Target, a plasmid stabilization protein from Phyllobacteriaceae: MKIRLTKAAIRDLREAQTHIAADSEEAARQLVLRLDRAITLPGEKPTIGRPTSEKAIREWSVPGLPFLIPYRIADDAVEIIRLFHTSRMRPPHWL

Starting binder, a 125-residue nanobody: QVQLQESGGGLVQAGGSLRLSCAASGRTDLIQTMGWFRQAPGKEREFVAAINTIIGLTKYVDSVKGRFTISRDNSKNTVYLEMNSLKPEDTAVYYCGATNNITLKNIGVSDMDYWGQGTQVTVSS

The site comprised target strand residues I3, R4 and L5, loop residue K2, and helical residues K7, I10, L13, R14, Q17, V32, L33, D36, I39, T40 and E44. Numbering was sequential along each chain, with no antibody scheme applied. All structures and binding outcomes were computed predictions, unsupported by experiment. Each round tested binder replacements against the incumbent, the best design so far.

## Round 1: N100D + I102L

In the model, N100D + I102L appeared to weaken binding. These CDR3 replacements added a negative charge and moved a hydrophobic branch point. Neither this variant nor the starting nanobody could be placed reliably on the target, so contacts offered no explanation.

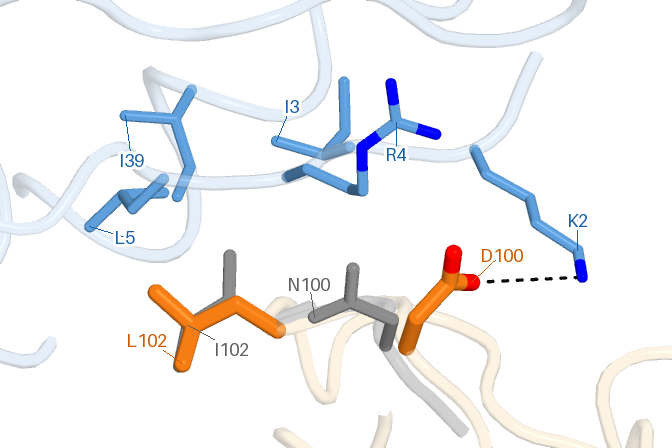
Binder replacements N100D + I102L with target K2, I3, R4, L5 and I39, showing old side chains in gray, new ones in orange and target residues in blue. Throughout, dashed lines are the polar contacts of just the one model drawn; only those that persist from model to model count as bonds in the text.

## Round 2: N100S + I102L + D113N

Adopting N100S + I102L + D113N would have left the incumbent the better predicted binder. The set shortened one polar CDR3 side chain, repeated the leucine and removed a negative charge. The binding geometry remained uncertain.

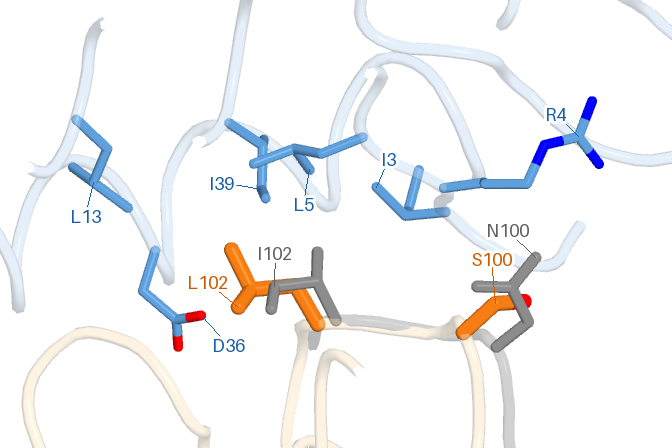
Binder N100S + I102L with target I3, R4, L5, L13, D36 and I39.

## Round 3: I54V + N101G

I54V + N101G counted as a loss for predicted binding. Valine trimmed a hydrophobic side chain in CDR2, and glycine removed an amide from CDR3. No dependable complex emerged to show why the pair fell short.

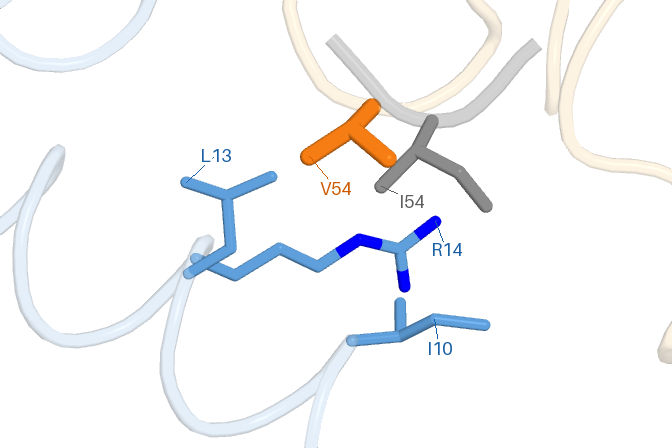
Binder I54V with target I10, L13 and R14.

## Round 4: N101G + T103S

As modelled, N101G + T103S made the nanobody a poorer binder. Both replacements reduced side-chain bulk and may have loosened CDR3, but its position on the target was again unresolved.

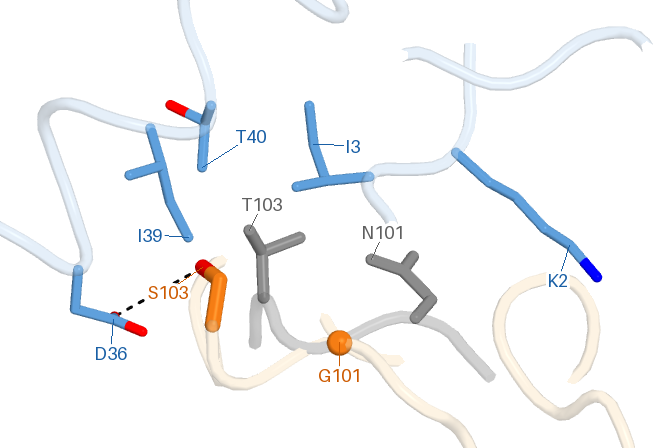
Binder N101G + T103S with target K2, I3, D36, I39 and T40.

## Round 5: N106Y + D113E

Against N106Y + D113E, the incumbent was predicted to remain the better binder. An added aromatic ring and a longer acidic side chain in CDR3 produced no trustworthy placement, and the starting sequence was retained.

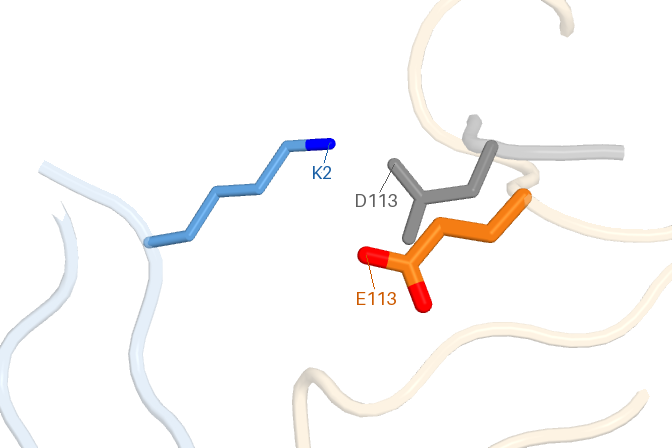
Binder D113E with target K2.

## Round 6: T99D + T103S

T99D + T103S was a win for predicted binding and was carried forward. The nanobody now adopted a well-defined pose. Binder D99 lay against target K2 and formed a salt bridge with it, while binder S103 only grazed target I3 and T40. Charge pairing plausibly helped anchor CDR3, although neither replacement was tested alone.

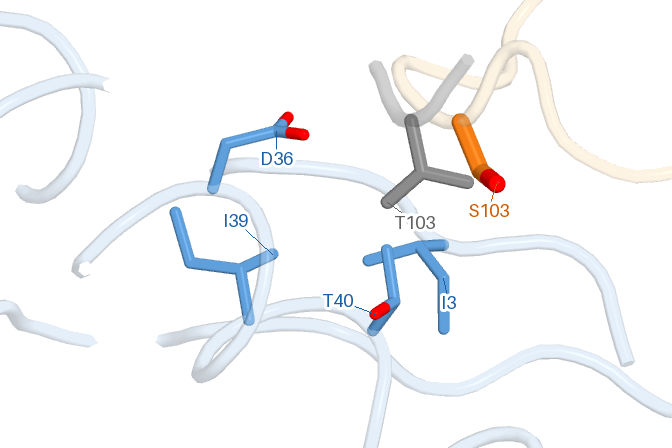
Binder T103S with target I3, D36, I39 and T40.

## Round 7: D99T + N101G + N106G

In the model, D99T + N101G + N106G left binding far worse, and the pose became unreliable. Threonine removed the charge that had paired with target K2. Binder N101 had also rested against K2 and hydrogen-bonded to the target I3 backbone, whereas binder N106 had made no consistent contact. Lost anchoring and the flexibility of two glycines may both have contributed.

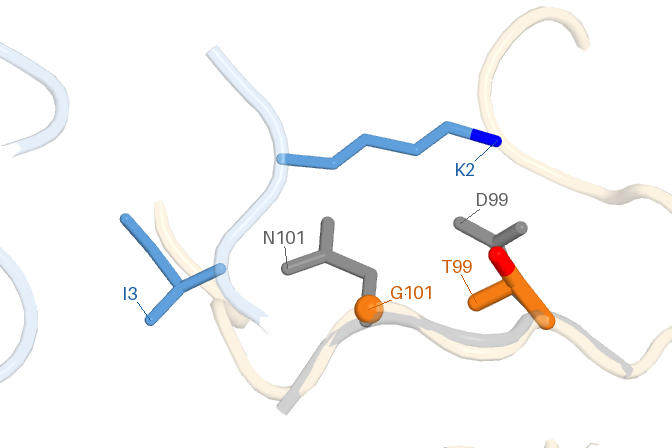
Binder D99T + N101G, superimposed on the earlier design's pose, with target K2 and I3.

## Round 8: Q32Y + N101F + I102L

With Q32Y + N101F + I102L, the incumbent was roughly matched in predicted binding and stayed in place. The pose shifted. Binder Q32, in CDR1, had contacted target R4 and L5 and hydrogen-bonded to the L5 backbone; Y32 instead met target L13 and hydrogen-bonded to D36. Binder F101 covered target I3, L5, I39 and T40, while L102 lost the isoleucine's packing and its backbone bond to target I3.

Binder D29 and L30 picked up target K7, but I54 and I55 lost contacts with the target helices. These gains and losses apparently cancelled.

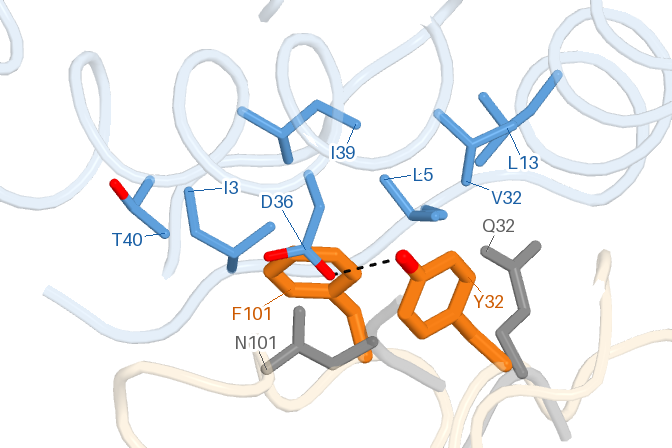
Binder Q32Y + N101F, with the old binder superimposed on the new pose, beside target I3, L5, L13, V32, D36, I39 and T40.

## Round 9: I55L + D99T + N101G

I55L + D99T + N101G was a heavy loss for predicted binding. Binder I55 had sat against target L13, V32 and D36, but the variant had no credible pose. The pair shared with round 7, D99T + N101G, suggested a weakened hold around target K2, though a cost from leucine could not be excluded.

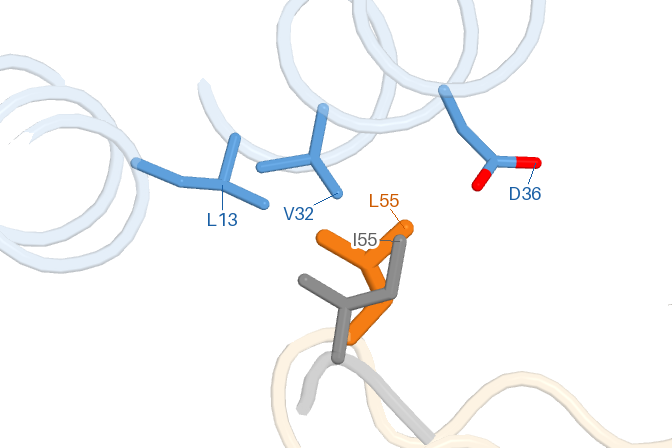
Binder I55L with target L13, V32 and D36.

## Round 10: Q32Y + L57I + K105N

Q32Y + L57I + K105N appeared to reduce modelled binding sharply, and the complex was no longer well defined. Three contact points changed together: binder Q32 on the target strand, binder L57 against target L33 and D36, and binder K105, whose salt bridge to target E44 a neutral asparagine could not reproduce. Their separate effects were unresolved.

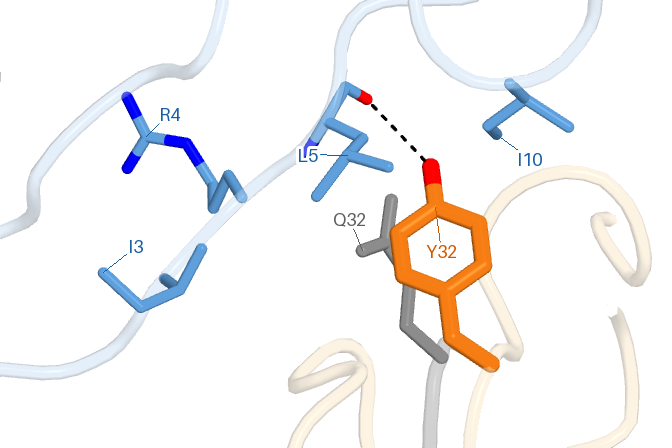
Binder Q32Y with target I3, R4, L5 and I10.

## Round 11: N100E + I102W

With N100E + I102W, the incumbent was far outperformed in predicted binding, and both replacements were kept. Binder E100 leaned on target R4, as the asparagine had. Binder W102 preserved the backbone-to-backbone hydrogen bond with target I3 and the packing on I3 and L5, while also reaching target L13 and I39 and hydrogen-bonding to D36. Binder I54 gained a backbone hydrogen bond to target R14.

The indole's broad nonpolar face and NH donor seemed well suited to a hydrophobic patch bordered by an acid. That made tryptophan the likelier contributor, although it was not tested apart from E100.

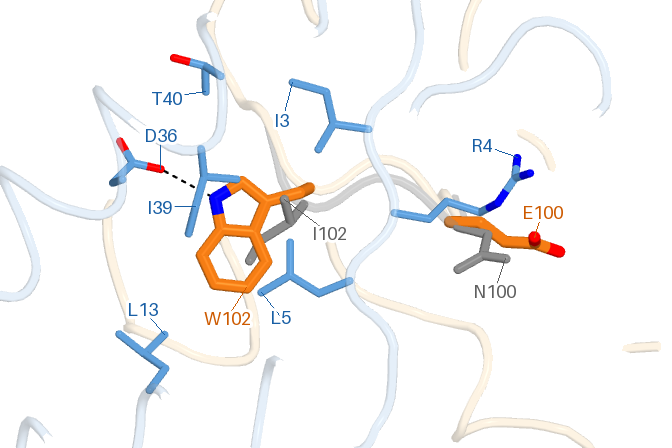
Binder N100E + I102W with target I3, R4, L5, L13, D36, I39 and T40.

## Round 12: N101I + W102N

N101I + W102N amounted to a large predicted loss, with no reliable pose. At binder position 101, isoleucine had no side-chain group able to hydrogen-bond to the target I3 backbone. At 102, asparagine was probably too small and polar to replace the indole across target I3, L5, L13 and I39.

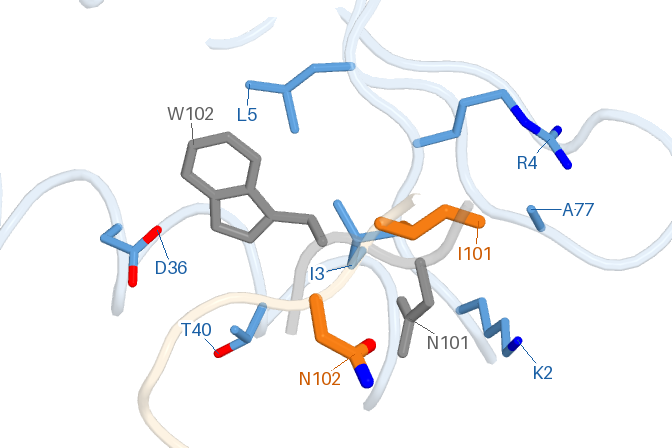
Binder N101I + W102N with target K2, I3, R4, L5, D36, T40 and A77.

## Round 13: I55K + L57W

In the model, I55K + L57W left the nanobody much worse at binding. Binder K55 still touched target L13 and hydrogen-bonded to Q17, but gave up V32 and D36. Binder W57 kept target D36 and exchanged L33 for V32. Binder E100 gained a salt bridge to target R4, yet I54 lost its bond to target R14, and W102 no longer reached target I39. Added charge and bulk in CDR2 may have disturbed the wider fit.

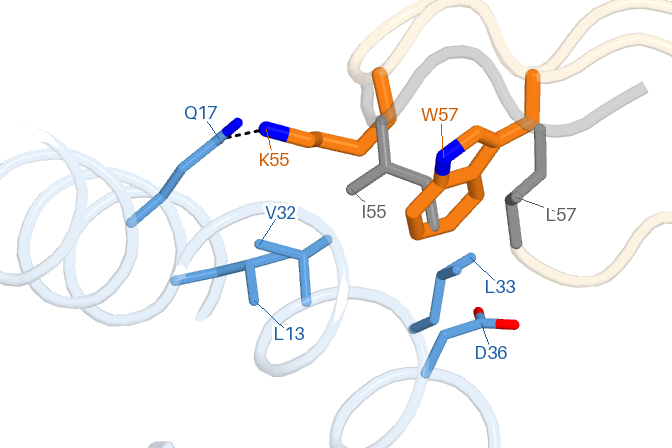
Binder I55K + L57W with target L13, Q17, V32, L33 and D36.

## Round 14: N101M + W102F

Had N101M + W102F gone ahead, the incumbent would have been the stronger predicted binder. Binder F102 retained the backbone bond and hydrophobic contacts and added target T40, but lacked a donor for target D36. Binder M101 lay along target K2, I3 and R4 without the asparagine's hydrogen bond.

Binder D99 and D113 lost their salt bridges to target K2 as D111 gained one, and binder I54 lost its bond to target R14. Extra packing, including CDR2 on target L13 and V32, apparently did not compensate.

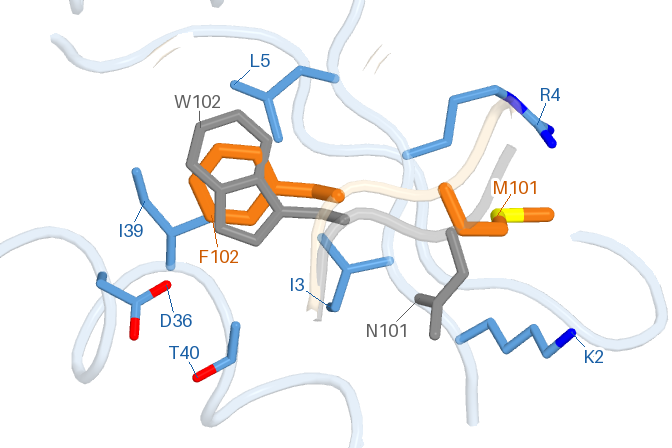
Binder N101M + W102F with target K2, I3, R4, L5, D36, I39 and T40.

## Round 15: N101L + S103G + K105R

N101L + S103G + K105R was a setback for predicted binding. Binder R105 maintained the salt bridge to target E44, and G103 gave up only a marginal contact with target T40. Binder L101 contacted target K2 and R4 but lost the bond to I3.

Despite new packing by binder L30, Q32 and I54, hydrogen bonds to target L5 and R14 disappeared, as did binder D99's salt bridge to target K2. As in round 14, a larger nonpolar residue at 101 may have interfered with that charge pair.

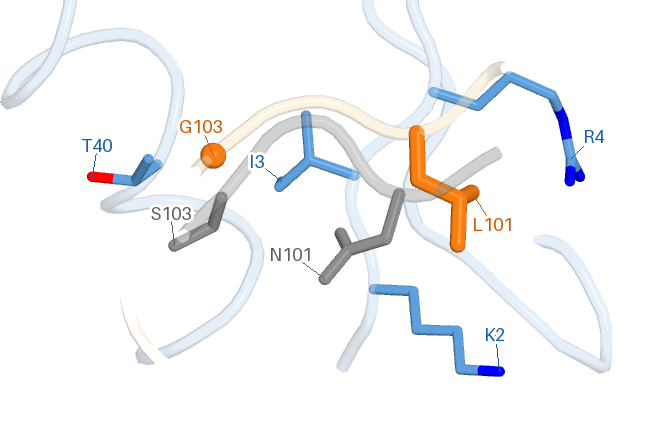
Binder N101L + S103G with target K2, I3, R4 and T40.

## Round 16: Q32L + T33V + N101G

As modelled, Q32L + T33V + N101G improved binding, and the set was kept. Binder L32 traded the glutamine's contact with target R4 and hydrogen bond to L5 for nonpolar packing on L5 and I10. Binder V33, like the threonine, made no persistent contact, and G101 only brushed target K2 and I3. Binder I54 moved from target I10 and R14 to L13, and binder L57 gained target V32.

Better hydrophobic packing may have outweighed the lost hydrogen bonds, though no replacement was isolated. Every earlier variant containing N101G had lacked D99, consistent with glycine being tolerated while that aspartate was present.

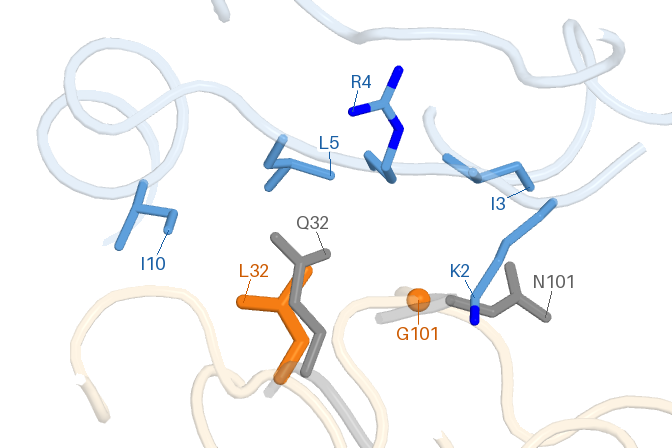
Binder Q32L + N101G with target K2, I3, R4, L5 and I10.

## The resulting design

The best design, from round 16, carried Q32L + T33V + T99D + N100E + N101G + I102W + T103S. It had a confidently modelled interface and was predicted to bind far better than the start.

Final sequence: QVQLQESGGGLVQAGGSLRLSCAASGRTDLILVMGWFRQAPGKEREFVAAINTIIGLTKYVDSVKGRFTISRDNSKNTVYLEMNSLKPEDTAVYYCGADEGWSLKNIGVSDMDYWGQGTQVTVSS

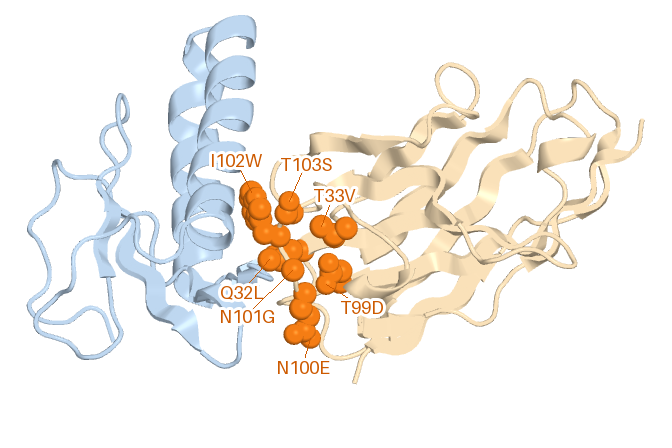
The whole final complex, with the target pale blue, the binder pale orange and side chains differing from the start as orange spheres.

The predictions favored a hydrophobic center ringed by complementary charges. The center was best served by tryptophan at binder position 102, which paired its backbone with target I3, covered I3, L5, L13 and I39, and hydrogen-bonded to D36. Aliphatic binder residues extended the packing: L30 on target K7, L32 on target L5 and I10, I54 on target L13, and I55 and L57 across target V32, L33 and D36.

At the rim, the favored binder offered acidic D99 and D113 and a D111 backbone hydrogen bond to target K2, acidic D29 to target K7, and basic K105 to target E44.

Because replacements always came in groups, the cautions were inferences. The predictions disfavored sets that neutralized binder position 99 or 105, replaced W102, or put charge and bulk at 55 and 57. With W102 in place, they favored glycine or asparagine at 101 over a larger nonpolar side chain.